Biochemist: Our target is the EKC/KEOPS complex subunit CGI121 from Mucoromycota: MQSFTLEPFPTRGQIHILLYKNVSNAAELRKRLLSHDQELSYAFIDAKMVLDKFQLLVATNDAVQHELNSSLKTHNVHSEIVYSLSPTTNISESLRRFGISDSTTSIVVVKVGGNSEEARSHLSALIHGEECDIKDFSNFVDISRIKKYYKIDDKINDQNEMLDIIVGSIAIKSVS

The starting minibinder, 69 residues long, is: SEEKKILKKLEAVIAFIAVAKPILQELKKFLKKEGFSPKEIKFLMEEAEDMLYLIFDDWSKEVKKVVNQ

Predicted starting complex, target first:
């Protein structure tokens, strides 16, 4: 687990990022998310779609700004994080591509606000899997899928260059 | 120190977003007001976005140099 304070929003609380592997209950978690279960106030992101924590911080900052300005496109700040990761404005497509699926086995969790240890305890009960170090993102990321969805040239293999393209996509996400 | 570098990079990206998004929004409003067709607006907005991606890429490289010194 790693926690950050977003400089523009110091009173919103910290951002908590966790990583889980060998998850066996993603289908159940997804079903509960789709039914708007109030216990699941978290962003559940397929780890295959996460290249770096910086990607998550940019998307989370965008989502918190939308919450505070009453301009959410989705139901809450946590679903807005998943939406903001996407380079496109189609909400259903964005949540499907970046959110968890029935077959997801590695989950990145982002929590906005609250106590870090309470969130960790609660998530350990919710997620049937193993928490691991967020430095392990590289073990689960699907570079081919990242390149497909962010439209990154197949010749680009430098991680920093890919991250810059991803961040640019999130930053310039359309005015359409 | 590594965390501080990450947060400085984030601040720089946030500043770019704060400028870039309103520019694109105002450009789109202007094109609609001047009577450009939806097809023409789509093309011109894509060109403006491509220019902003290029500017962001160059600027991001310079930010990394400064942050990593």
């Amino acid at each position: 687990m790693q926690s950050f304070t977003l400089e523009p929003f110091p009173t919103r609380g910290q951002i908590h990022i966790l990583l889980y592997k060998n998850v066996s209950n993603a289908a159940e978690l997804r079903k509960r998310l789709l039914s708007h279960d109030q216990e699941l106030s978290y962003a559940f992101i397929d780890a295959k779609m996460v290249l770096d924590k910086f990607q998550l911080l940019v998307a989370t900052n965008d989502a918190v700004q939308h919450e505070l300005n009453s301009s959410l496109k989705t139901h809450n700040v946590h679903s807005e994080i998943v939406y903001s990761l996407s380079p496109t404005t189609n909400i259903s497509e964005s949540l499907r591509r970046f959110g968890i699926s029935d077959s997801t086995t590695s989950i990145v969790v982002v929590k906005v606000g609250g106590n870090s240890e309470e969130a960790r305890s609660h998530l350990s009960a919710l997620i049937h899997g193993e928490e691991c170090d967020i430095k392990d993102f590289s073990n689960f990321v699907d570079i081919s899928r990242i390149k497909k969805y962010y439209k990154i040239d197949d010749k680009i293999n430098d991680q920093n260059e890919m991250l810059d393209i991803i961040v640019g996509s999130i930053a310039i996400k359309s005015v359409s | 120190s590594e965390e501080k570098k990450i947060l400085k990079k984030l601040e720089a990206v946030i500043a770019f977003i704060a400028v870039a998004k309103p520019i694109l929004q105002e450009l789109k409003k202007f094109l609609k007001k001047e009577g450009f067709s939806p097809k023409e607006i789509k093309f011109l907005m894509e060109e403006a976005e491509d220019m902003l991606y290029l500017i962001f890429d160059d600027w991001s490289k310079e930010v990394k140099k400064v942050v990593n010194q």

Where do they meet?

Structural biologist: Binder helix 1 lies against target F54, L57, V58 and N61, reaching to V175. Helix 2 covers target V167, G168, S169 and I172. The target's acidic E7, D62 and D164 border this largely nonpolar surface. All structures and binding changes here are computed, not measured in the lab.

Biochemist: In the first trial, does L10F+E49V change how sticky the binder is?

Structural biologist: It is predicted to be far less sticky, so the start remains the current lead. Binder L10 nestles against target F54, L57 and V58, and E49 against target I172. The variant cannot be placed reliably. Phenylalanine may crowd the leucine's niche, but either substitution could be responsible.

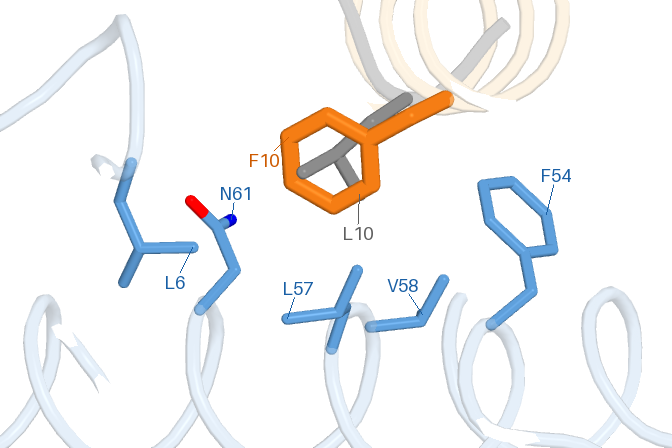
L10F beside target F54, L57 and V58, with the old side chain gray, the new one orange and target residues blue. Each close-up shows one of several predicted models, with close polar atoms joined by dashes; the description keeps to bonds found in a majority of the models.

Biochemist: What is the expected effect of V13I?

Structural biologist: It is expected to diminish binding greatly. Binder V13 fits against target F54, V58 and V167, whereas isoleucine yields no trustworthy arrangement. That suggests little room for even one extra carbon.

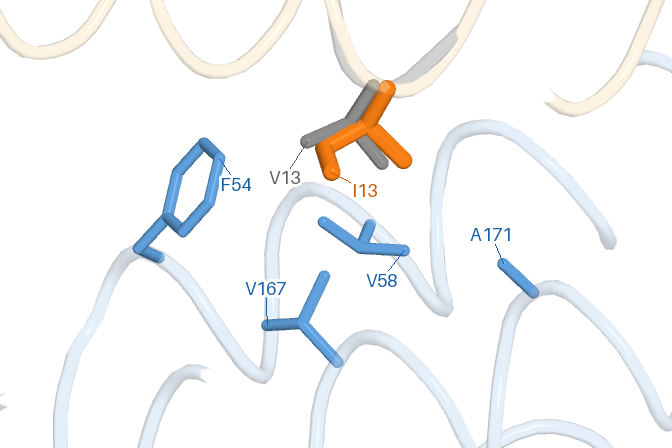
V13I with target F54, V58, V167 and A171.

Biochemist: Briefly, the consequence of E49M+K64H?

Structural biologist: Essentially none is predicted, and the current lead stays. Methionine rests on target I172 as glutamate does, while histidine gives up the salt bridge to target D164. That bridge may be dispensable, unless methionine compensates.

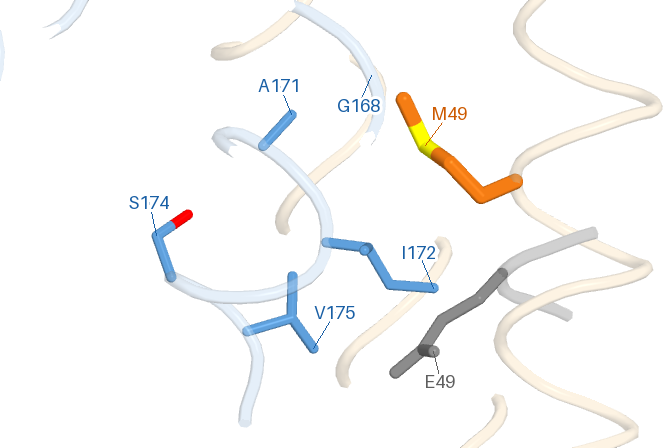
E49M near target A171, I172 and V175.

Biochemist: Is E3R+E49L deleterious, neutral or advantageous?

Structural biologist: Deleterious, by prediction. Binder E3 only grazes target S3 and F4, while E49 lies on target I172. With no dependable placement for the variant, contacts cannot explain the decline.

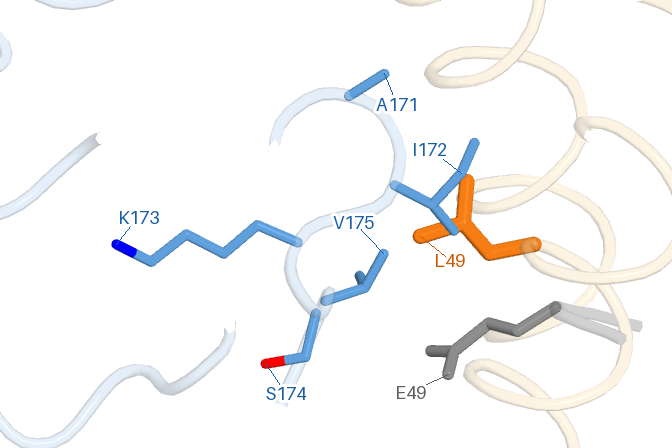
E49L laid onto the earlier design's pose, near target I172 and K173.

Biochemist: How does I17Q compare with the current lead?

Structural biologist: It is a large predicted improvement and becomes the current lead. Isoleucine, on helix 1, simply touches target A171. Glutamine keeps that contact, reaches target V175, and hydrogen-bonds to target D62 and the A171 backbone. Its amide can both donate and accept hydrogen bonds, probably satisfying polar groups that isoleucine cannot. This apparently outweighs binder V13 losing touch with target V58 and V167.

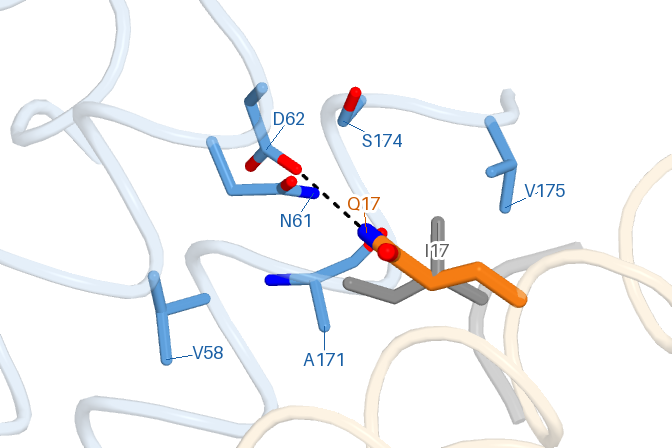
I17Q with target D62, A171 and V175.

Biochemist: Does I14R+S60F change the stickiness?

Structural biologist: The binder is modelled as stickier, so both substitutions carry forward. Arginine preserves isoleucine's packing against target P8 and N61 and adds a hydrogen bond to N61. On helix 2, serine hardly reaches target D164, whereas phenylalanine meets target F54, extending the nonpolar contact. Either or both could contribute.

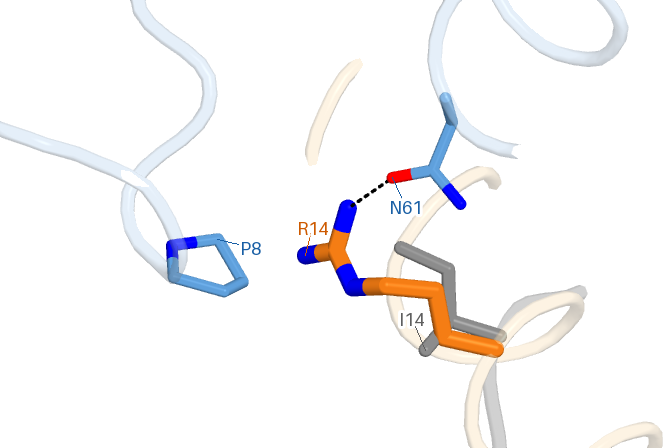
I14R with target P8 and N61.

Biochemist: What should we expect from R14K+Q17K?

Structural biologist: The pair is expected to diminish binding. Binder K14 loses target P8 and trades the N61 hydrogen bond for one to the target's E7 backbone. Binder K17 forms a salt bridge with target D62 and bonds to S174, but loses the A171 backbone bond. New polar contacts apparently need not repay those they displace.

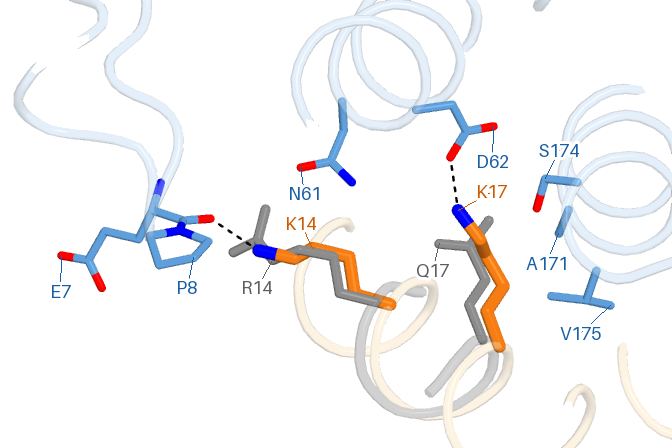
R14K+Q17K with target E7, N61, D62 and A171.

Biochemist: What follows from R14W+Y53H?

Structural biologist: A predicted decline. Tryptophan retains target P8 but loses arginine's packing and hydrogen bond with N61. Histidine, like tyrosine, covers target G168 and S169, exchanging I165 for I172 and bonding to the S169 backbone. Losing N61 is a plausible cause, though the substitutions cannot be separated.

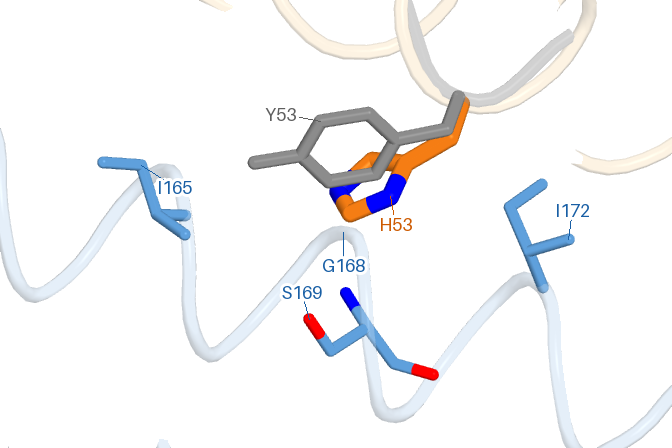
Y53H with target I165, G168, S169 and I172.

Biochemist: Is Q17K+D57K deleterious to binding?

Structural biologist: No, it is predicted to be about neutral, and neither substitution is kept. Binder K17 again pairs with target D62 and loses the A171 backbone bond. D57K removes a negative charge near target D164 and adds contact with target I165. Relieved repulsion might offset a cost at binder position 17, or both effects might be small.

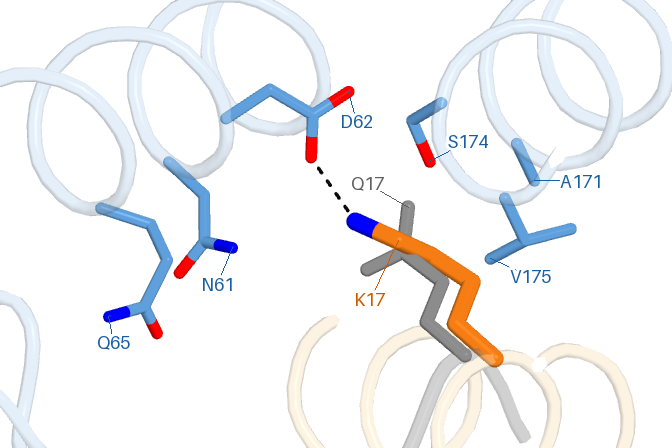
Q17K with target D62, A171, S174 and V175.

Biochemist: Is Q17N an improvement over the current lead?

Structural biologist: No, it is a large predicted step backward. Asparagine touches target V175 and bonds to S174, but loses glutamine's hydrogen bonds to target D62 and A171. Binder F16 also leaves target I172. The same amide on a chain one carbon shorter probably cannot span the gap.

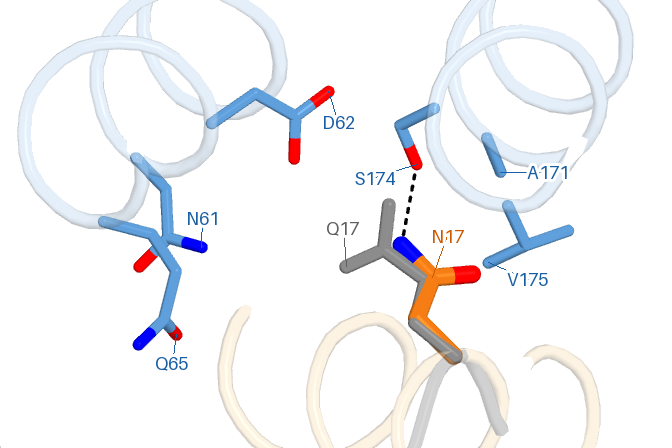
Q17N with target D62, A171, S174 and V175.

Biochemist: With L7Q+Y53I, does the binder become less sticky?

Structural biologist: No, it is predicted to be stickier, and this becomes the current lead. On helix 1, glutamine keeps leucine's contact with target F4, adding contact with E7 and a hydrogen bond to the T5 backbone in the adjoining target loop. Isoleucine stays over target G168 and S169 but touches I172 instead of I165, and binder E49 and L52 also gain contact with I172. The benefit could come from the loop bond, snugger packing, or both.

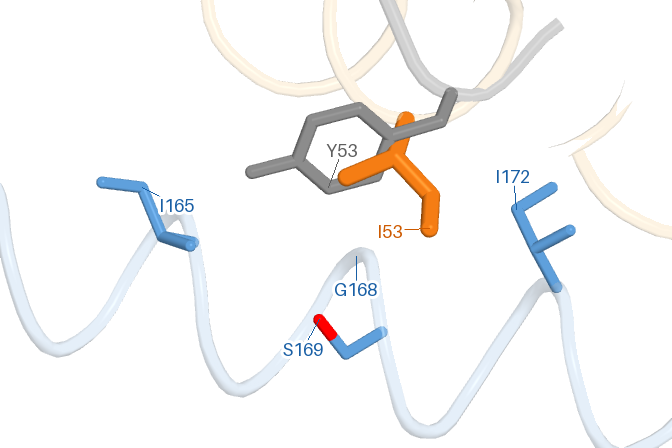
Y53I with target I165, G168, S169 and I172.

Biochemist: What effect is expected of E49S+K64R?

Structural biologist: No appreciable effect is expected, so the current lead stands. Serine keeps glutamate's hydrogen bond to target S176 but loses its packing there and on I172. Arginine preserves the salt bridge to target D164 and also touches N160. Both polar links survive, which may explain the tie.

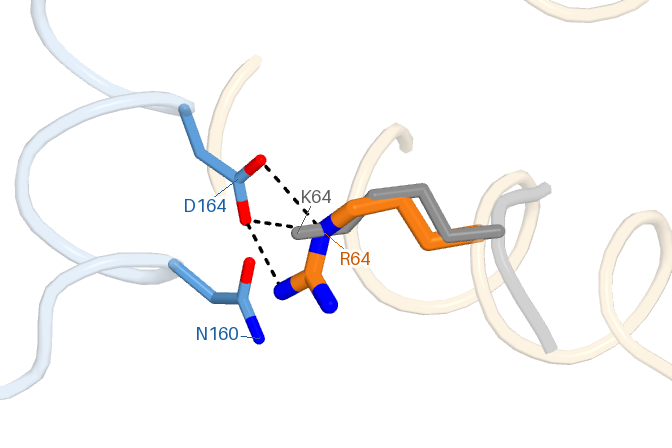
K64R with target N160 and D164.

Biochemist: Your short verdict on L52F+F56L?

Structural biologist: A computed decline. Either residue at binder position 52 touches target I172. At 56, leucine keeps target G168 but exchanges V167 for I172. A broad ring may better cover the surface beside glycine, which has no side chain, although extra bulk at 52 could also hurt.

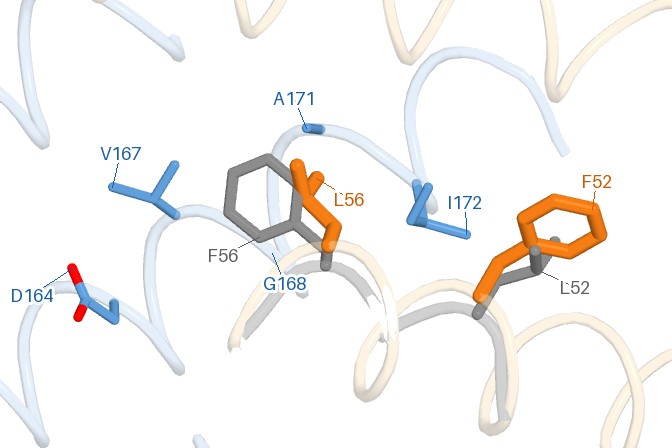
L52F+F56L with target V167, G168 and I172.

Biochemist: Is K28R deleterious?

Structural biologist: No, it is modelled as neutral and is not kept. By this stage neither lysine nor arginine at this helix 1 position holds a lasting target contact, and the charge is unchanged.

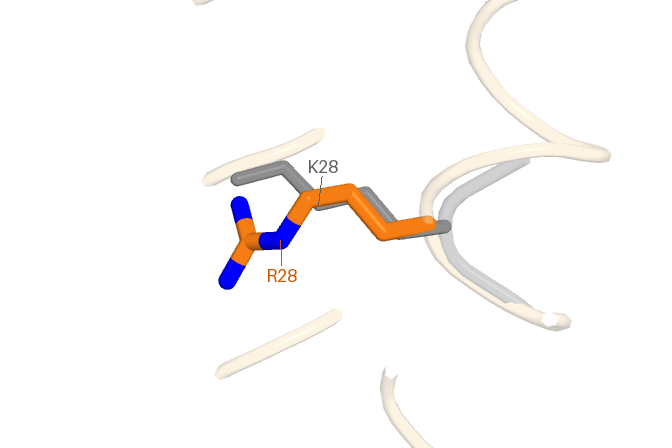
K28R, with no target residue close enough to draw.

Biochemist: Does R14T+I53H improve on the current lead?

Structural biologist: No, it is a predicted step backward. Threonine still bonds to target N61 but lacks arginine's packing on P8 and N61. Histidine keeps isoleucine's contacts and adds bonds to the backbone of target I165 and S169, while binder L52 loses target I172. Lost packing may outweigh the added hydrogen bonds, but neither substitution is tested alone.

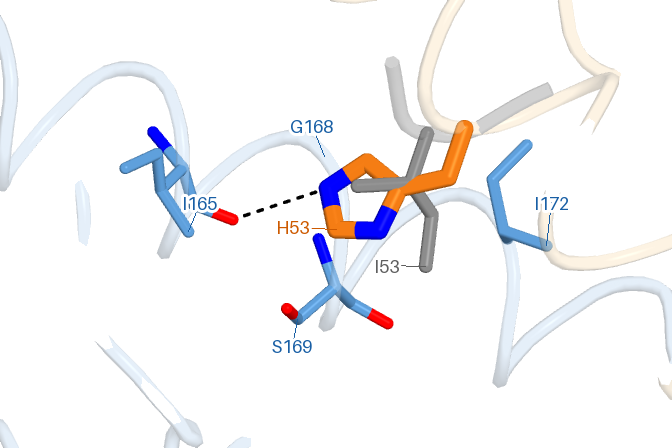
I53H with target I165, G168, S169 and I172.

Biochemist: Does E3V+K61Y make the binder less sticky?

Structural biologist: No, it is predicted to be about equally sticky, leaving the current lead unchanged. Glutamate rests against target F4, which valine only brushes. Lysine skims target E161 and D164, and tyrosine skims D164 alone. Both positions seem peripheral.

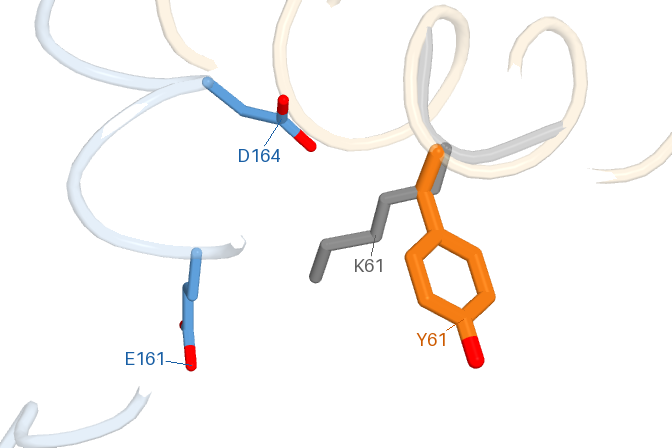
K61Y with target E161 and D164.

Biochemist: Which design ranks best overall?

Structural biologist: The one carrying L7Q+I14R+I17Q+Y53I+S60F. It is predicted to bind far better than the start, with a confidently modelled interface.

Its sequence is: SEEKKIQKKLEAVRAFQAVAKPILQELKKFLKKEGFSPKEIKFLMEEAEDMLILIFDDWFKEVKKVVNQ

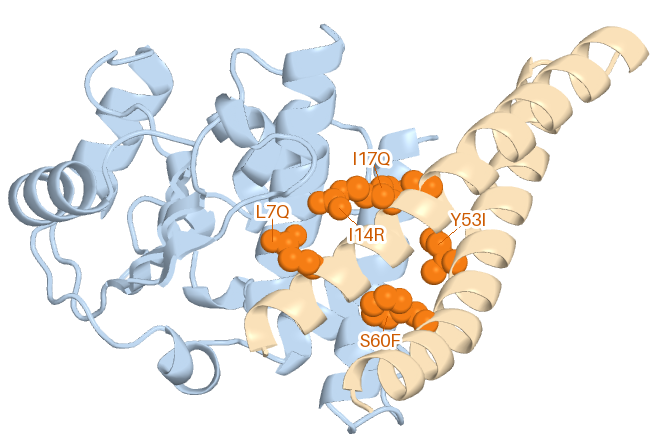
The whole final complex, target pale blue and binder pale orange, with side chains that differ from the start as orange spheres.

Biochemist: So what does this target want from a binder?

Structural biologist: The predictions favor a nonpolar core edged by polar side chains with enough reach. Binder L10, V13 and F60 gather around target F54, while binder F16, L52, I53 and F56 cover the target stretch from V167 to I172. The clearest preference is glutamine at binder position 17, linking target D62 to the A171 backbone. Binder Q7 against the target loop and R14 against target P8 and N61 are also favored, though, like I53 and F60, only as members of pairs. Binder positions 28, 61 and 64 appear tolerant.

The predictions disfavor enlarging V13 to isoleucine, or replacing Q17 with a shorter amide or nonpolar isoleucine. Less certainly, since the evidence comes from pairs, they argue against phenylalanine at 10 or 52, valine or leucine at 49, histidine at 53, and giving up R14 or the ring of F56.